# Side-chain replacements in an antibody against an EF-Tu-like domain

The antibody Fv studied here covered a patch of strands and adjoining loops on a translation elongation factor EFTu-like domain-containing protein. The strands offered aromatic and small hydrophobic side chains, while the loops carried charged ones. All structures and binding outcomes were computed, not measured.

Target sequence: MEVEVGVVEHYFGKIQVAAIRILNGTLKVGEKIRIKGATTDFTQGITSMQIEHNSVEEAKEGDVIGVKVIDRVREGDRVYKVIEE

Starting antibody: VH: QVQLVQSGAEVKKPGASVKVSCKASGYTYTNHDINWVRQATGQGLEWMGWIFEPLDFTGYAQKFQGRVTMTRNTSISTAYMELSSLRSEDTAVYYCARRVDKPGSYAFAYWGQGTTVTVSS VL: QSVLTQPPSVSAAPGQKVTISCSGSSSKLAGQDFSWYQQLPGTAPKLLIYDNNKRASGIPDRFSGSKSGTSATLGITGLQTGDEADYYCGTGLDLNGEDFVFGGGTKLTVL

Here is the predicted structure of the unmutated complex.
């Protein structure tokens, strides 16, 4: 089950970090996300999250977080929290 | 709409530093980066770098690496560009600019009025 | 040398057509989108064209843009004396908007 939680606002290609704005709900370190767009579709775990270069454990609506990603993402790609049954 | 208002003109001596401010209104729009561009008298436009304000993340053109610092204060919607070790060739008008409101488009739709910096002995 | 090369100047009479070229020096620019800026004397630059051929808000349709390979072209029809300005092309040097370059600029004189 997947719940949309955010959108990619930028991709820092030199360090492979996605800037993700949280639009709905929350996101925590240890959860899984799916990032999906026209050229993007993959799932990964979140091993760390940063806000303004500081590690955080949880993000809420309105936050912008930096997340290391396993593949290139693009501005406008949608981010889903993967919820296990 | 987005509006960018810059600090006033500066006169500096060689070796000094200058810090130019750029205050944004309409900050809640999806564009969250500020770019800095300069133009010496009778010369073309020169991109200096940018800041992604939400994460305080910067990128600088190689020519300015080591001399430029871009910062922001999100509580007052203001970005800053500081250039150190000034030389006469740094005499220019300095602009802040923001991207079009379209994801993945990197053209500059919004420009500040410019700040003249004069470096003279 | 210059990543983007523009002619230093062009001129044409009122009512005529003019084009301004912007030639990229690297094959890496083939995947990049170009933008065009007008700068009237004593003013900040103004966006005319983004994403190669899209007019910015408020820009009349006599301004047009196109791209072929690593080169871009700005077209202006029905020239007016108020079009006398400097014109710059610009493009990103990467696919992520983390680097940027302008052409050297073209002075348009309307005679």
């Amino acid at each position: 089950m997947e719940v949309e939680v955010g959108v990619v606002e930028h991709y820092f290609g030199k360090i492979q970090v996605a800037a993700i704005r949280i639009l709905n709900g929350t996101l925590k370190v240890g959860e899984k996300i799916r990032i999906k767009g026209a050229t993007t579709d993959f799932t990964q775990g979140i091993t760390s999250m940063q806000i303004e270069h500081n590690s955080v454990e949880e993000a809420k609506e309105g936050d912008v977080i930096g997340v290391k990603v396993i593949d290139r993402v693009r501005e406008g790609d949608r981010v889903y929290k993967v919820i296990e049954e | 709409q987005v509006q960018l208002v810059q600090s006033g003109a500066e006169v500096k001596k060689p070796g000094a530093s200058v810090k130019v401010s750029c205050k944004a209104s309409g900050y809640t729009y999806t564009n969250h980066d500020i770019n800095w561009v300069r133009q010496a008298t009778g010369q073309g436009l020169e991109w200096m770098g940018w800041i992604f304000e939400p994460l305080d993340f910067t990128g600088y053109a190689q020519k300015f690496q080591g001399r430029v610092t871009m910062t922001r204060n999100t509580s007052i919607s203001t970005a800053y560009m500081e250039l150190s070790s000034l030389r006469s060739e740094d005499t220019a008008v300095y602009y802040c600019a923001r991207r079009v409101d379209k994801p993945g488009s990197y053209a500059f739709a919004y420009w500040g009025q410019g700040t003249t910096v004069t470096v003279s002995s | 040398q210059s990543v983007l090369t523009q002619p230093p100047s062009v001129s044409a009479a009122p009512g005529q057509k003019v084009t301004i070229s912007c030639s990229g020096s690297s094959s890496k620019l083939a995947g990049q989108d170009f933008s065009w800026y007008q700068q009237l004397p004593g003013t900040a630059p103004k966006l005319l064209i983004y994403d190669n051929n899209k007019r910015a808000s408020g820009i009349p349709d006599r301004f047009s843009g196109s791209k072929s390979g690593t080169s871009a072209t700005l077209g202006i029809t029905g020239l007016q004396t108020g079009d006398e300005a400097d014109y710059y092309c610009g493009t990103g040097l990467d696919l992520n908007g983390e680097d940027f370059v302008f052409g050297g600029g073209t002075k348009l004189t309307v005679l």

Residues were numbered sequentially along each chain, not by an antibody scheme. Each round modified the reference, meaning the best design so far, and was compared with it.

Round 1. Heavy-chain F52Q replaced a CDR-H2 ring that rested against target H10, F12 and A19. The model predicted a much weaker interface, so the starting design remained the reference. The variant could not be placed reliably on the target, and a polar amide was probably a poor substitute for the ring on this largely nonpolar patch.

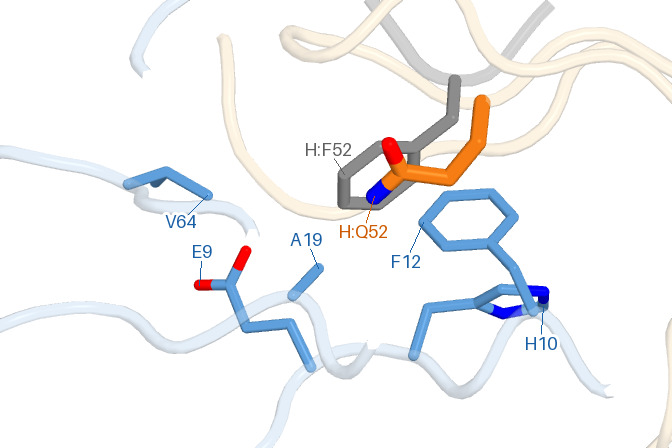
Heavy-chain F52Q, with the old side chain gray, the new one orange and target residues, including H10, F12 and A19, blue. Only one of the repeated predictions is pictured each time, with dashes for its possible hydrogen bonds; only those that persist from model to model count as bonds in the text.

Round 2. Heavy-chain L55R+Y106T changed two loops. L55 had touched target A19, V64 and I65, with a backbone hydrogen bond to H53, while Y106 had leaned on and hydrogen-bonded to target E75. In silico, affinity declined sharply relative to the reference. No trustworthy binding geometry emerged; either charge among hydrophobic residues or loss of the tyrosine could have been responsible.

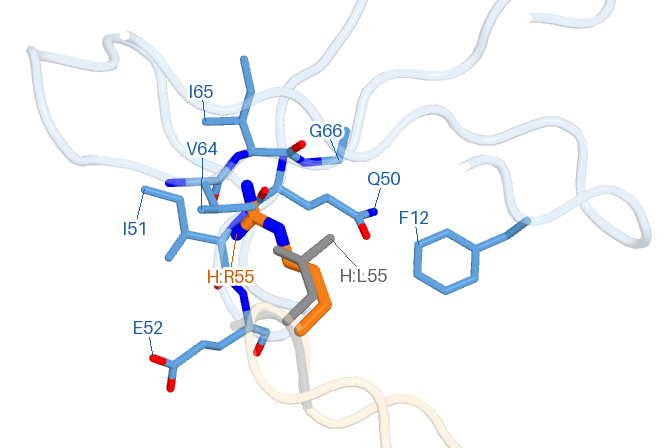
Heavy-chain L55R, laid onto the reference pose, near target I51, V64 and I65.

Round 3. Light-chain L95Q+E98M altered CDR-L3. The L95 backbone had hydrogen-bonded to target R72, and E98 had lain against target H10 and F12 while bonding to H10 and the G13 backbone. The computed verdict was strongly destabilizing for binding. The new contacts were uncertain, though methionine could not have reproduced the carboxylate's hydrogen bonds.

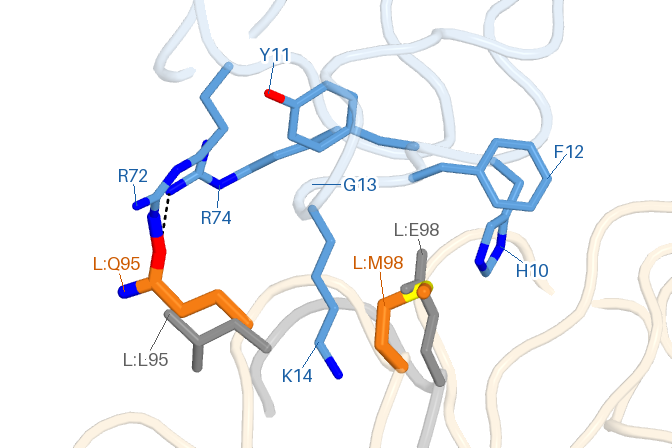
Light-chain L95Q+E98M with target H10, F12, G13 and R72.

Round 4. Heavy-chain L55Y exchanged only the leucine that met target A19, V64 and I65. According to the model, this greatly weakened the interface. No dependable complex was obtained, but the tyrosine may have been too bulky or polar for the site.

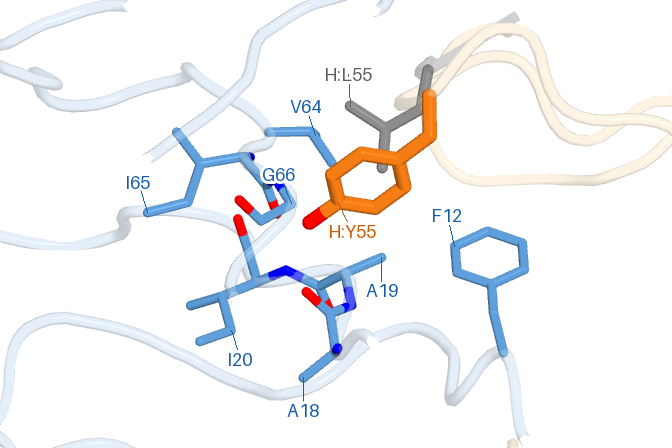
Heavy-chain L55Y, laid onto the reference pose, beside target A19, V64 and I65.

Round 5. Heavy-chain P54E replaced the proline lying against target V64. Predicted affinity fell far below that of the reference. The variant's placement was unresolved; proline plausibly supplied both a nonpolar contact and a backbone restraint that shaped CDR-H2.

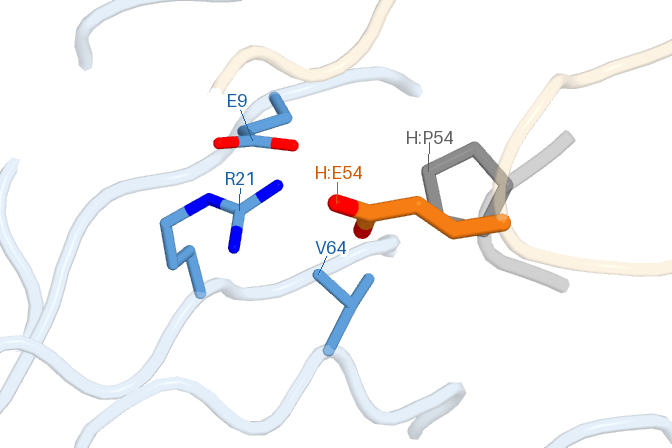
Heavy-chain P54E, laid onto the reference pose, with target E9, R21 and V64.

Round 6. Heavy-chain F52L put an aliphatic side chain in place of the ring contacting target H10, F12 and A19. The replacement was predicted to be highly destabilizing for binding. It gave no reliable pose, but together with F52Q it suggested that the site needed the ring's size and flatness as well as hydrophobicity.

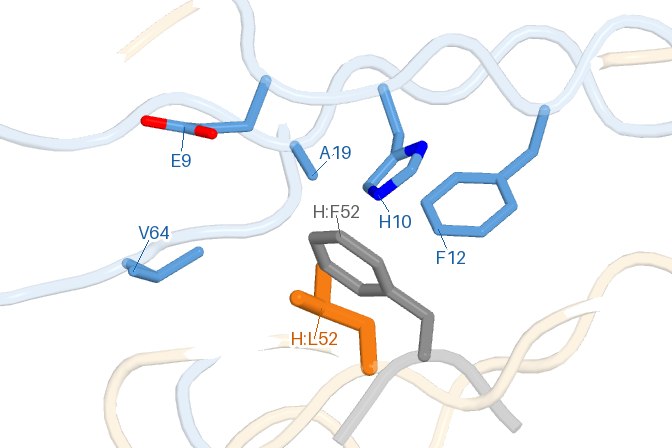
Heavy-chain F52L beside target H10, F12 and A19.

Round 7. Heavy-chain F52V+L55F shrank the side chain facing target H10 and F12 and enlarged the one facing V64 and I65. The model indicated a far weaker interface. No convincing complex formed, so a ring at position 55 apparently could not make up for one removed at 52.

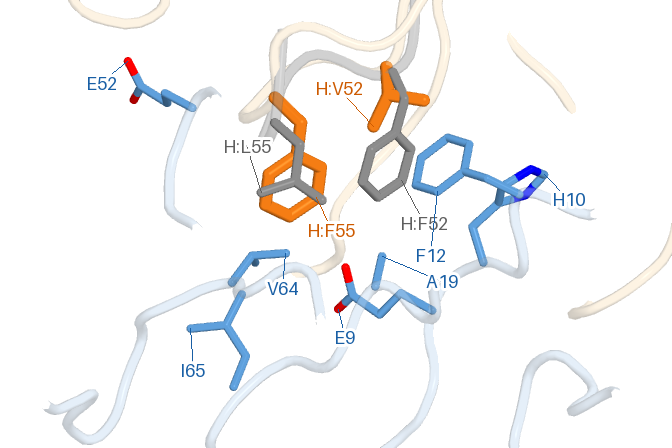
Heavy-chain F52V+L55F, laid onto the reference pose, with target H10, F12, A19 and V64.

Round 8. Heavy-chain L55F+Y106T replaced the leucine on the target's hydrophobic strands and the tyrosine bonded to target E75. In silico, affinity dropped steeply against the reference. Without a settled pose, the cost of a bulkier residue 55 could not be separated from that of a smaller residue 106.

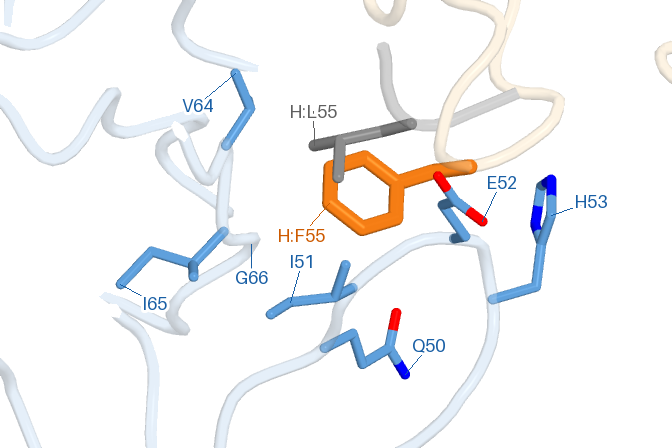
Heavy-chain L55F with target I51, H53, V64 and I65.

Round 9. Heavy-chain L55K + light-chain N96G changed the same leucine and an asparagine hydrogen-bonded to target R72. The prediction was severely destabilizing for binding, and the starting design was still the reference. Contacts could not be assigned, although burying a lysine and removing the amide were both plausible penalties.

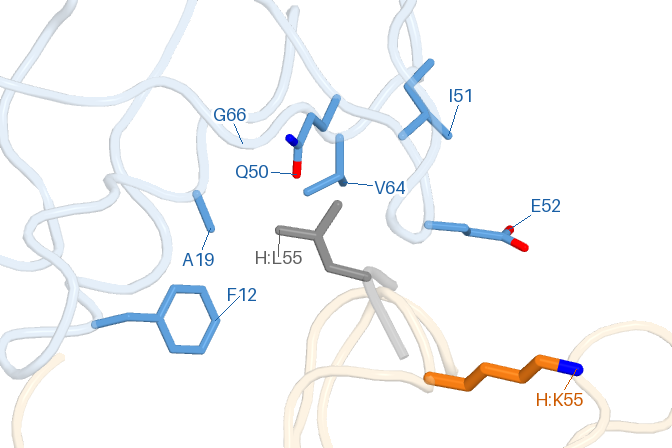
Heavy-chain L55K, laid onto the reference pose, near target F12, A19 and V64.

Round 10. Heavy-chain G104N + light-chain N96D replaced a CDR-H3 glycine whose backbone bonded to target E75, along with the asparagine bonded to target R72. The model predicted a much stronger interface, and this variant became the reference. N104 kept the backbone bond, added a hydrogen bond to the E75 backbone and settled against target R74 and E75. D96 formed a salt bridge with target R72, touched Y11 and bonded through its backbone to H10. Charge pairing and fuller packing may both have helped, but neither replacement was tested alone.

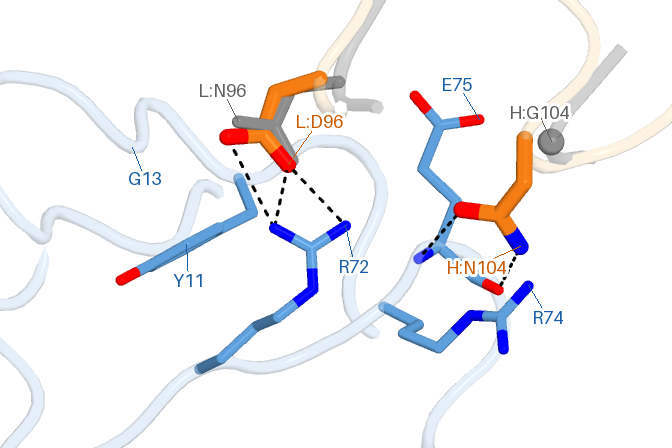
Heavy-chain G104N + light-chain N96D with target Y11, R72, R74 and E75.

Round 11. Light-chain E98V replaced the glutamate that touched target F12 and hydrogen-bonded to H10 and the G13 backbone. Computed affinity declined greatly relative to the new reference. Valine made only a packing contact with H10, suggesting that the glutamate's reach and hydrogen bonds mattered, consistent with round 3.

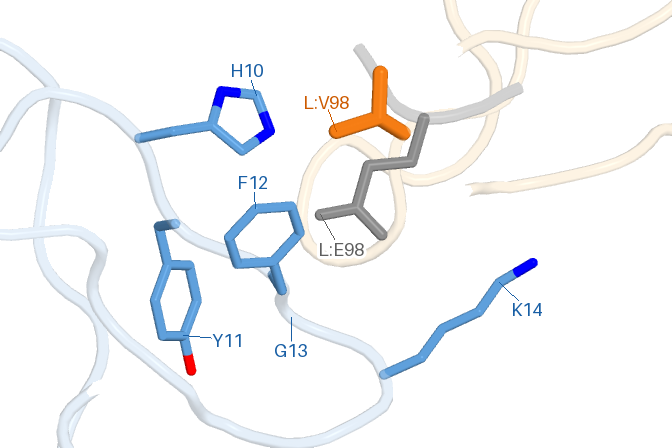
Light-chain E98V beside target H10, F12 and G13.

Round 12. Light-chain L95W+D96L changed two partners of target R72; D96 had also contacted target H10 and Y11. The modelled effect on binding was strongly destabilizing. W95 lay against R72 and L96 against target G13, but their predecessors' polar bonds were gone. Light-chain E98 also lost its bond to H10, and heavy-chain W50 and D56 lost packing with target H10 and H53, respectively, so the disturbance seemed to spread across the interface.

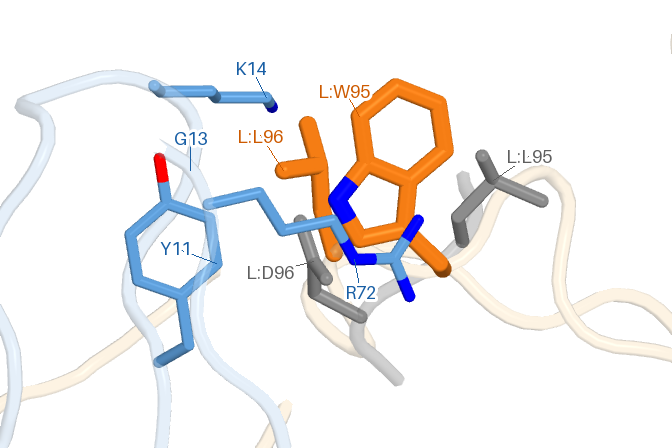
Light-chain L95W+D96L with target Y11, G13, K14 and R72.

Round 13. Heavy-chain E53V replaced a CDR-H2 residue that had no persistent contact with the target. The model indicated a stronger interface, and the replacement was carried forward. Valine made no lasting contact either, but heavy-chain N31 and the T30 backbone gained hydrogen bonds to target R21, and heavy-chain Y106 regained one to E75. The effect was presumably indirect, perhaps through the way neighboring loops settled.

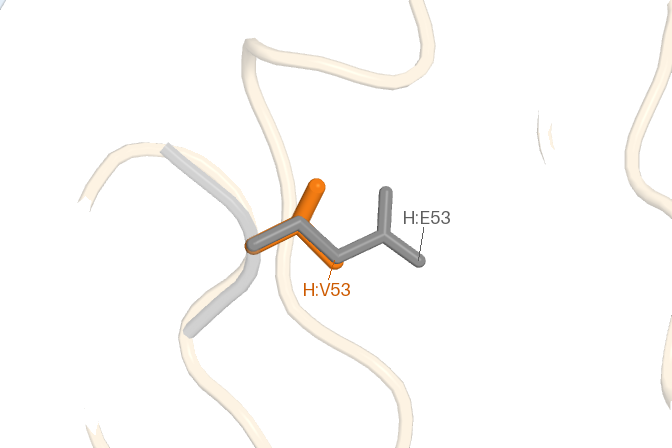
Heavy-chain E53V, with no target residue close enough to be drawn.

Round 14. Heavy-chain Y29F + light-chain G92S changed positions in CDR-H1 and CDR-L3, neither in steady contact with the target. In silico, affinity improved over the reference, and both replacements were kept. The new residues likewise stayed off the target, and heavy-chain Y106 lost its contacts with target E75. The contacts did not explain the gain.

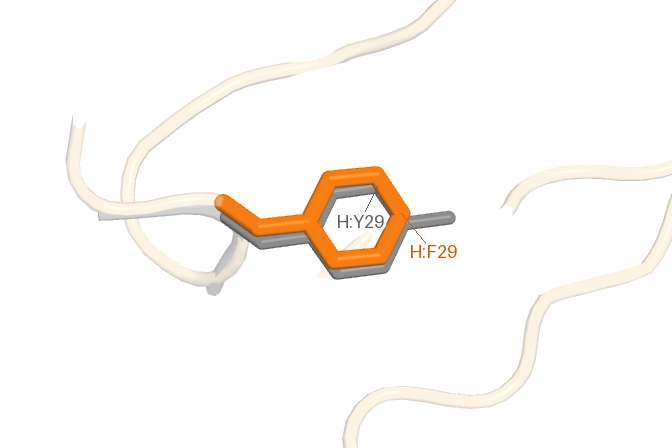
Heavy-chain Y29F, with no target residue near enough to appear.

Round 15. Heavy-chain P103L replaced a CDR-H3 proline resting on target E75. The computed verdict was roughly neutral for binding, so the reference kept its proline. Leucine touched the same glutamate, suggesting that either nonpolar side chain could serve.

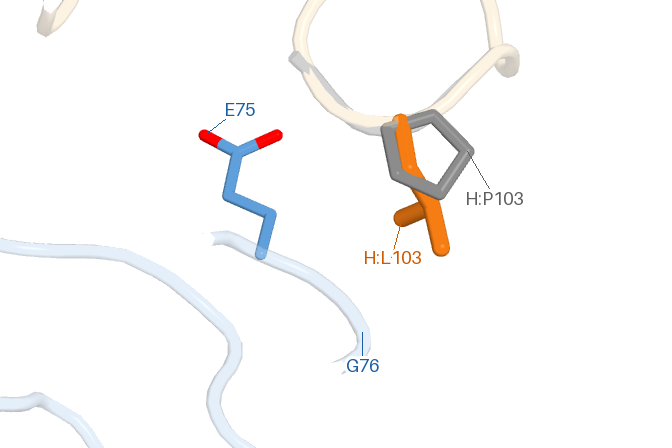
Heavy-chain P103L with target E75 and G76.

Round 16. Heavy-chain P54W+D56H replaced the proline on target V64 and an aspartate that met target H53 through packing and a backbone hydrogen bond. The model predicted a greatly weakened interface. W54 touched V64 and bonded to its backbone, while H56 kept only the backbone bond to H53, and heavy-chain T30 lost its bond to target R21. As in round 5, removing the proline may have altered the loop, though D56H could also have contributed.

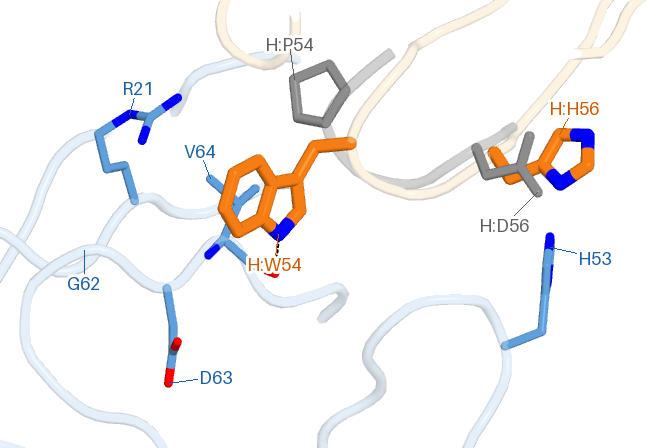
Heavy-chain P54W+D56H with target R21, H53 and V64.

Round 17. Heavy-chain N31Q + light-chain D96M replaced the asparagine bonded to target R21 and the aspartate paired with target R72. Predicted affinity declined relative to the reference. Q31 touched R21 without a hydrogen bond. M96 kept the backbone bond to target H10 and touched Y11 but lacked the salt bridge, and heavy-chain N104 lost contact with target R74. Packing apparently did not compensate for the missing polar interactions.

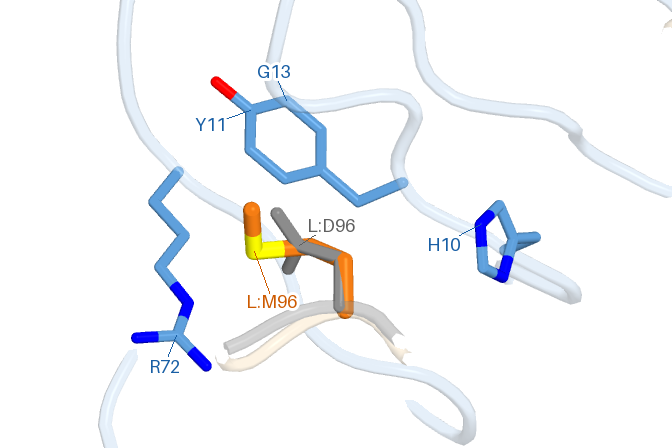
Light-chain D96M with target H10, Y11, G13 and R72.

Round 18. Heavy-chain R99Y + light-chain L95Q replaced the arginine salt-bridged to target E75 and the leucine that held target R72 through packing and a backbone bond. The pair was predicted to be strongly destabilizing for binding. Y99 found no stable partner, and Q95 only grazed target R72 and R74. Heavy-chain Y106 recovered its contacts with E75, seemingly too little to offset those losses.

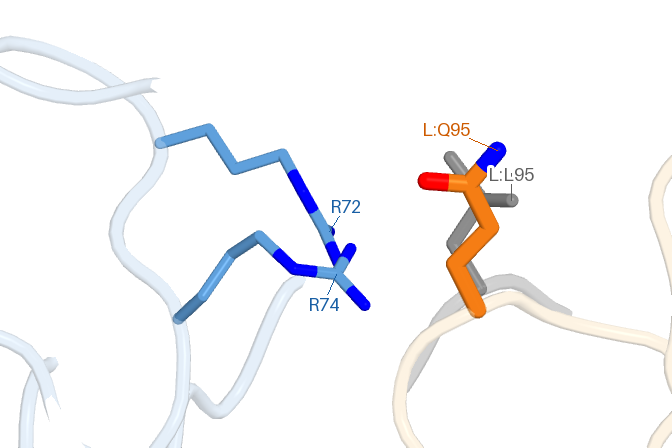
Light-chain L95Q with target R72 and R74.

The best design overall was the reference set in round 14, carrying heavy-chain Y29F+E53V+G104N and light-chain G92S+N96D. Its complex was modelled with confidence, and its predicted binding ranked far above that of the starting antibody.

Final antibody: VH: QVQLVQSGAEVKKPGASVKVSCKASGYTFTNHDINWVRQATGQGLEWMGWIFVPLDFTGYAQKFQGRVTMTRNTSISTAYMELSSLRSEDTAVYYCARRVDKPNSYAFAYWGQGTTVTVSS VL: QSVLTQPPSVSAAPGQKVTISCSGSSSKLAGQDFSWYQQLPGTAPKLLIYDNNKRASGIPDRFSGSKSGTSATLGITGLQTGDEADYYCGTSLDLDGEDFVFGGGTKLTVL

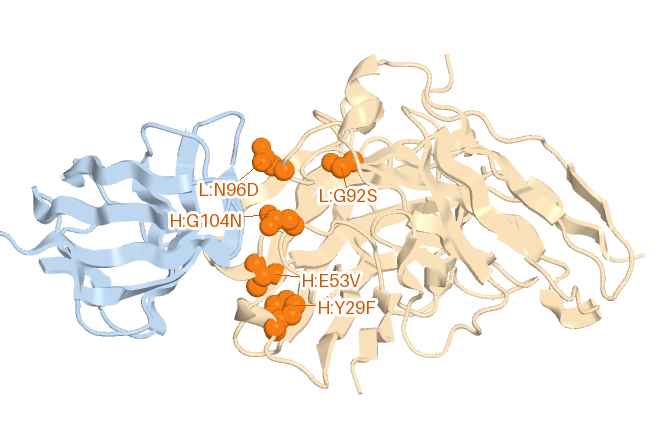
The whole final complex, with the target pale blue, the antibody pale orange and side chains that differ from the start as orange spheres.

On the target's strands, the predictions favored a closely fitted hydrophobic CDR-H2. Heavy-chain W50, F52 and F57 gathered around target F12, P54 rested on V64, and L55 met A19, I51, V64 and I65. Single replacements supported an aromatic ring at 52, proline at 54 and leucine at 55. Every variant with a charged or aromatic residue at 55 fared far worse, although most carried a second change.

Around that core, the predictions favored matched polar partners: light-chain D96 for target R72, light-chain E98 for target H10, heavy-chain R99 and N104 for target E75, and heavy-chain N31 for target R21. Only E98 was tested alone. Designs that traded such partners for hydrophobic side chains fared worse, as did those that altered light-chain L95 alongside another position. Heavy-chain position 103 tolerated leucine, and residues without direct contacts, most clearly heavy-chain position 53, offered room to improve predicted binding while leaving the core intact.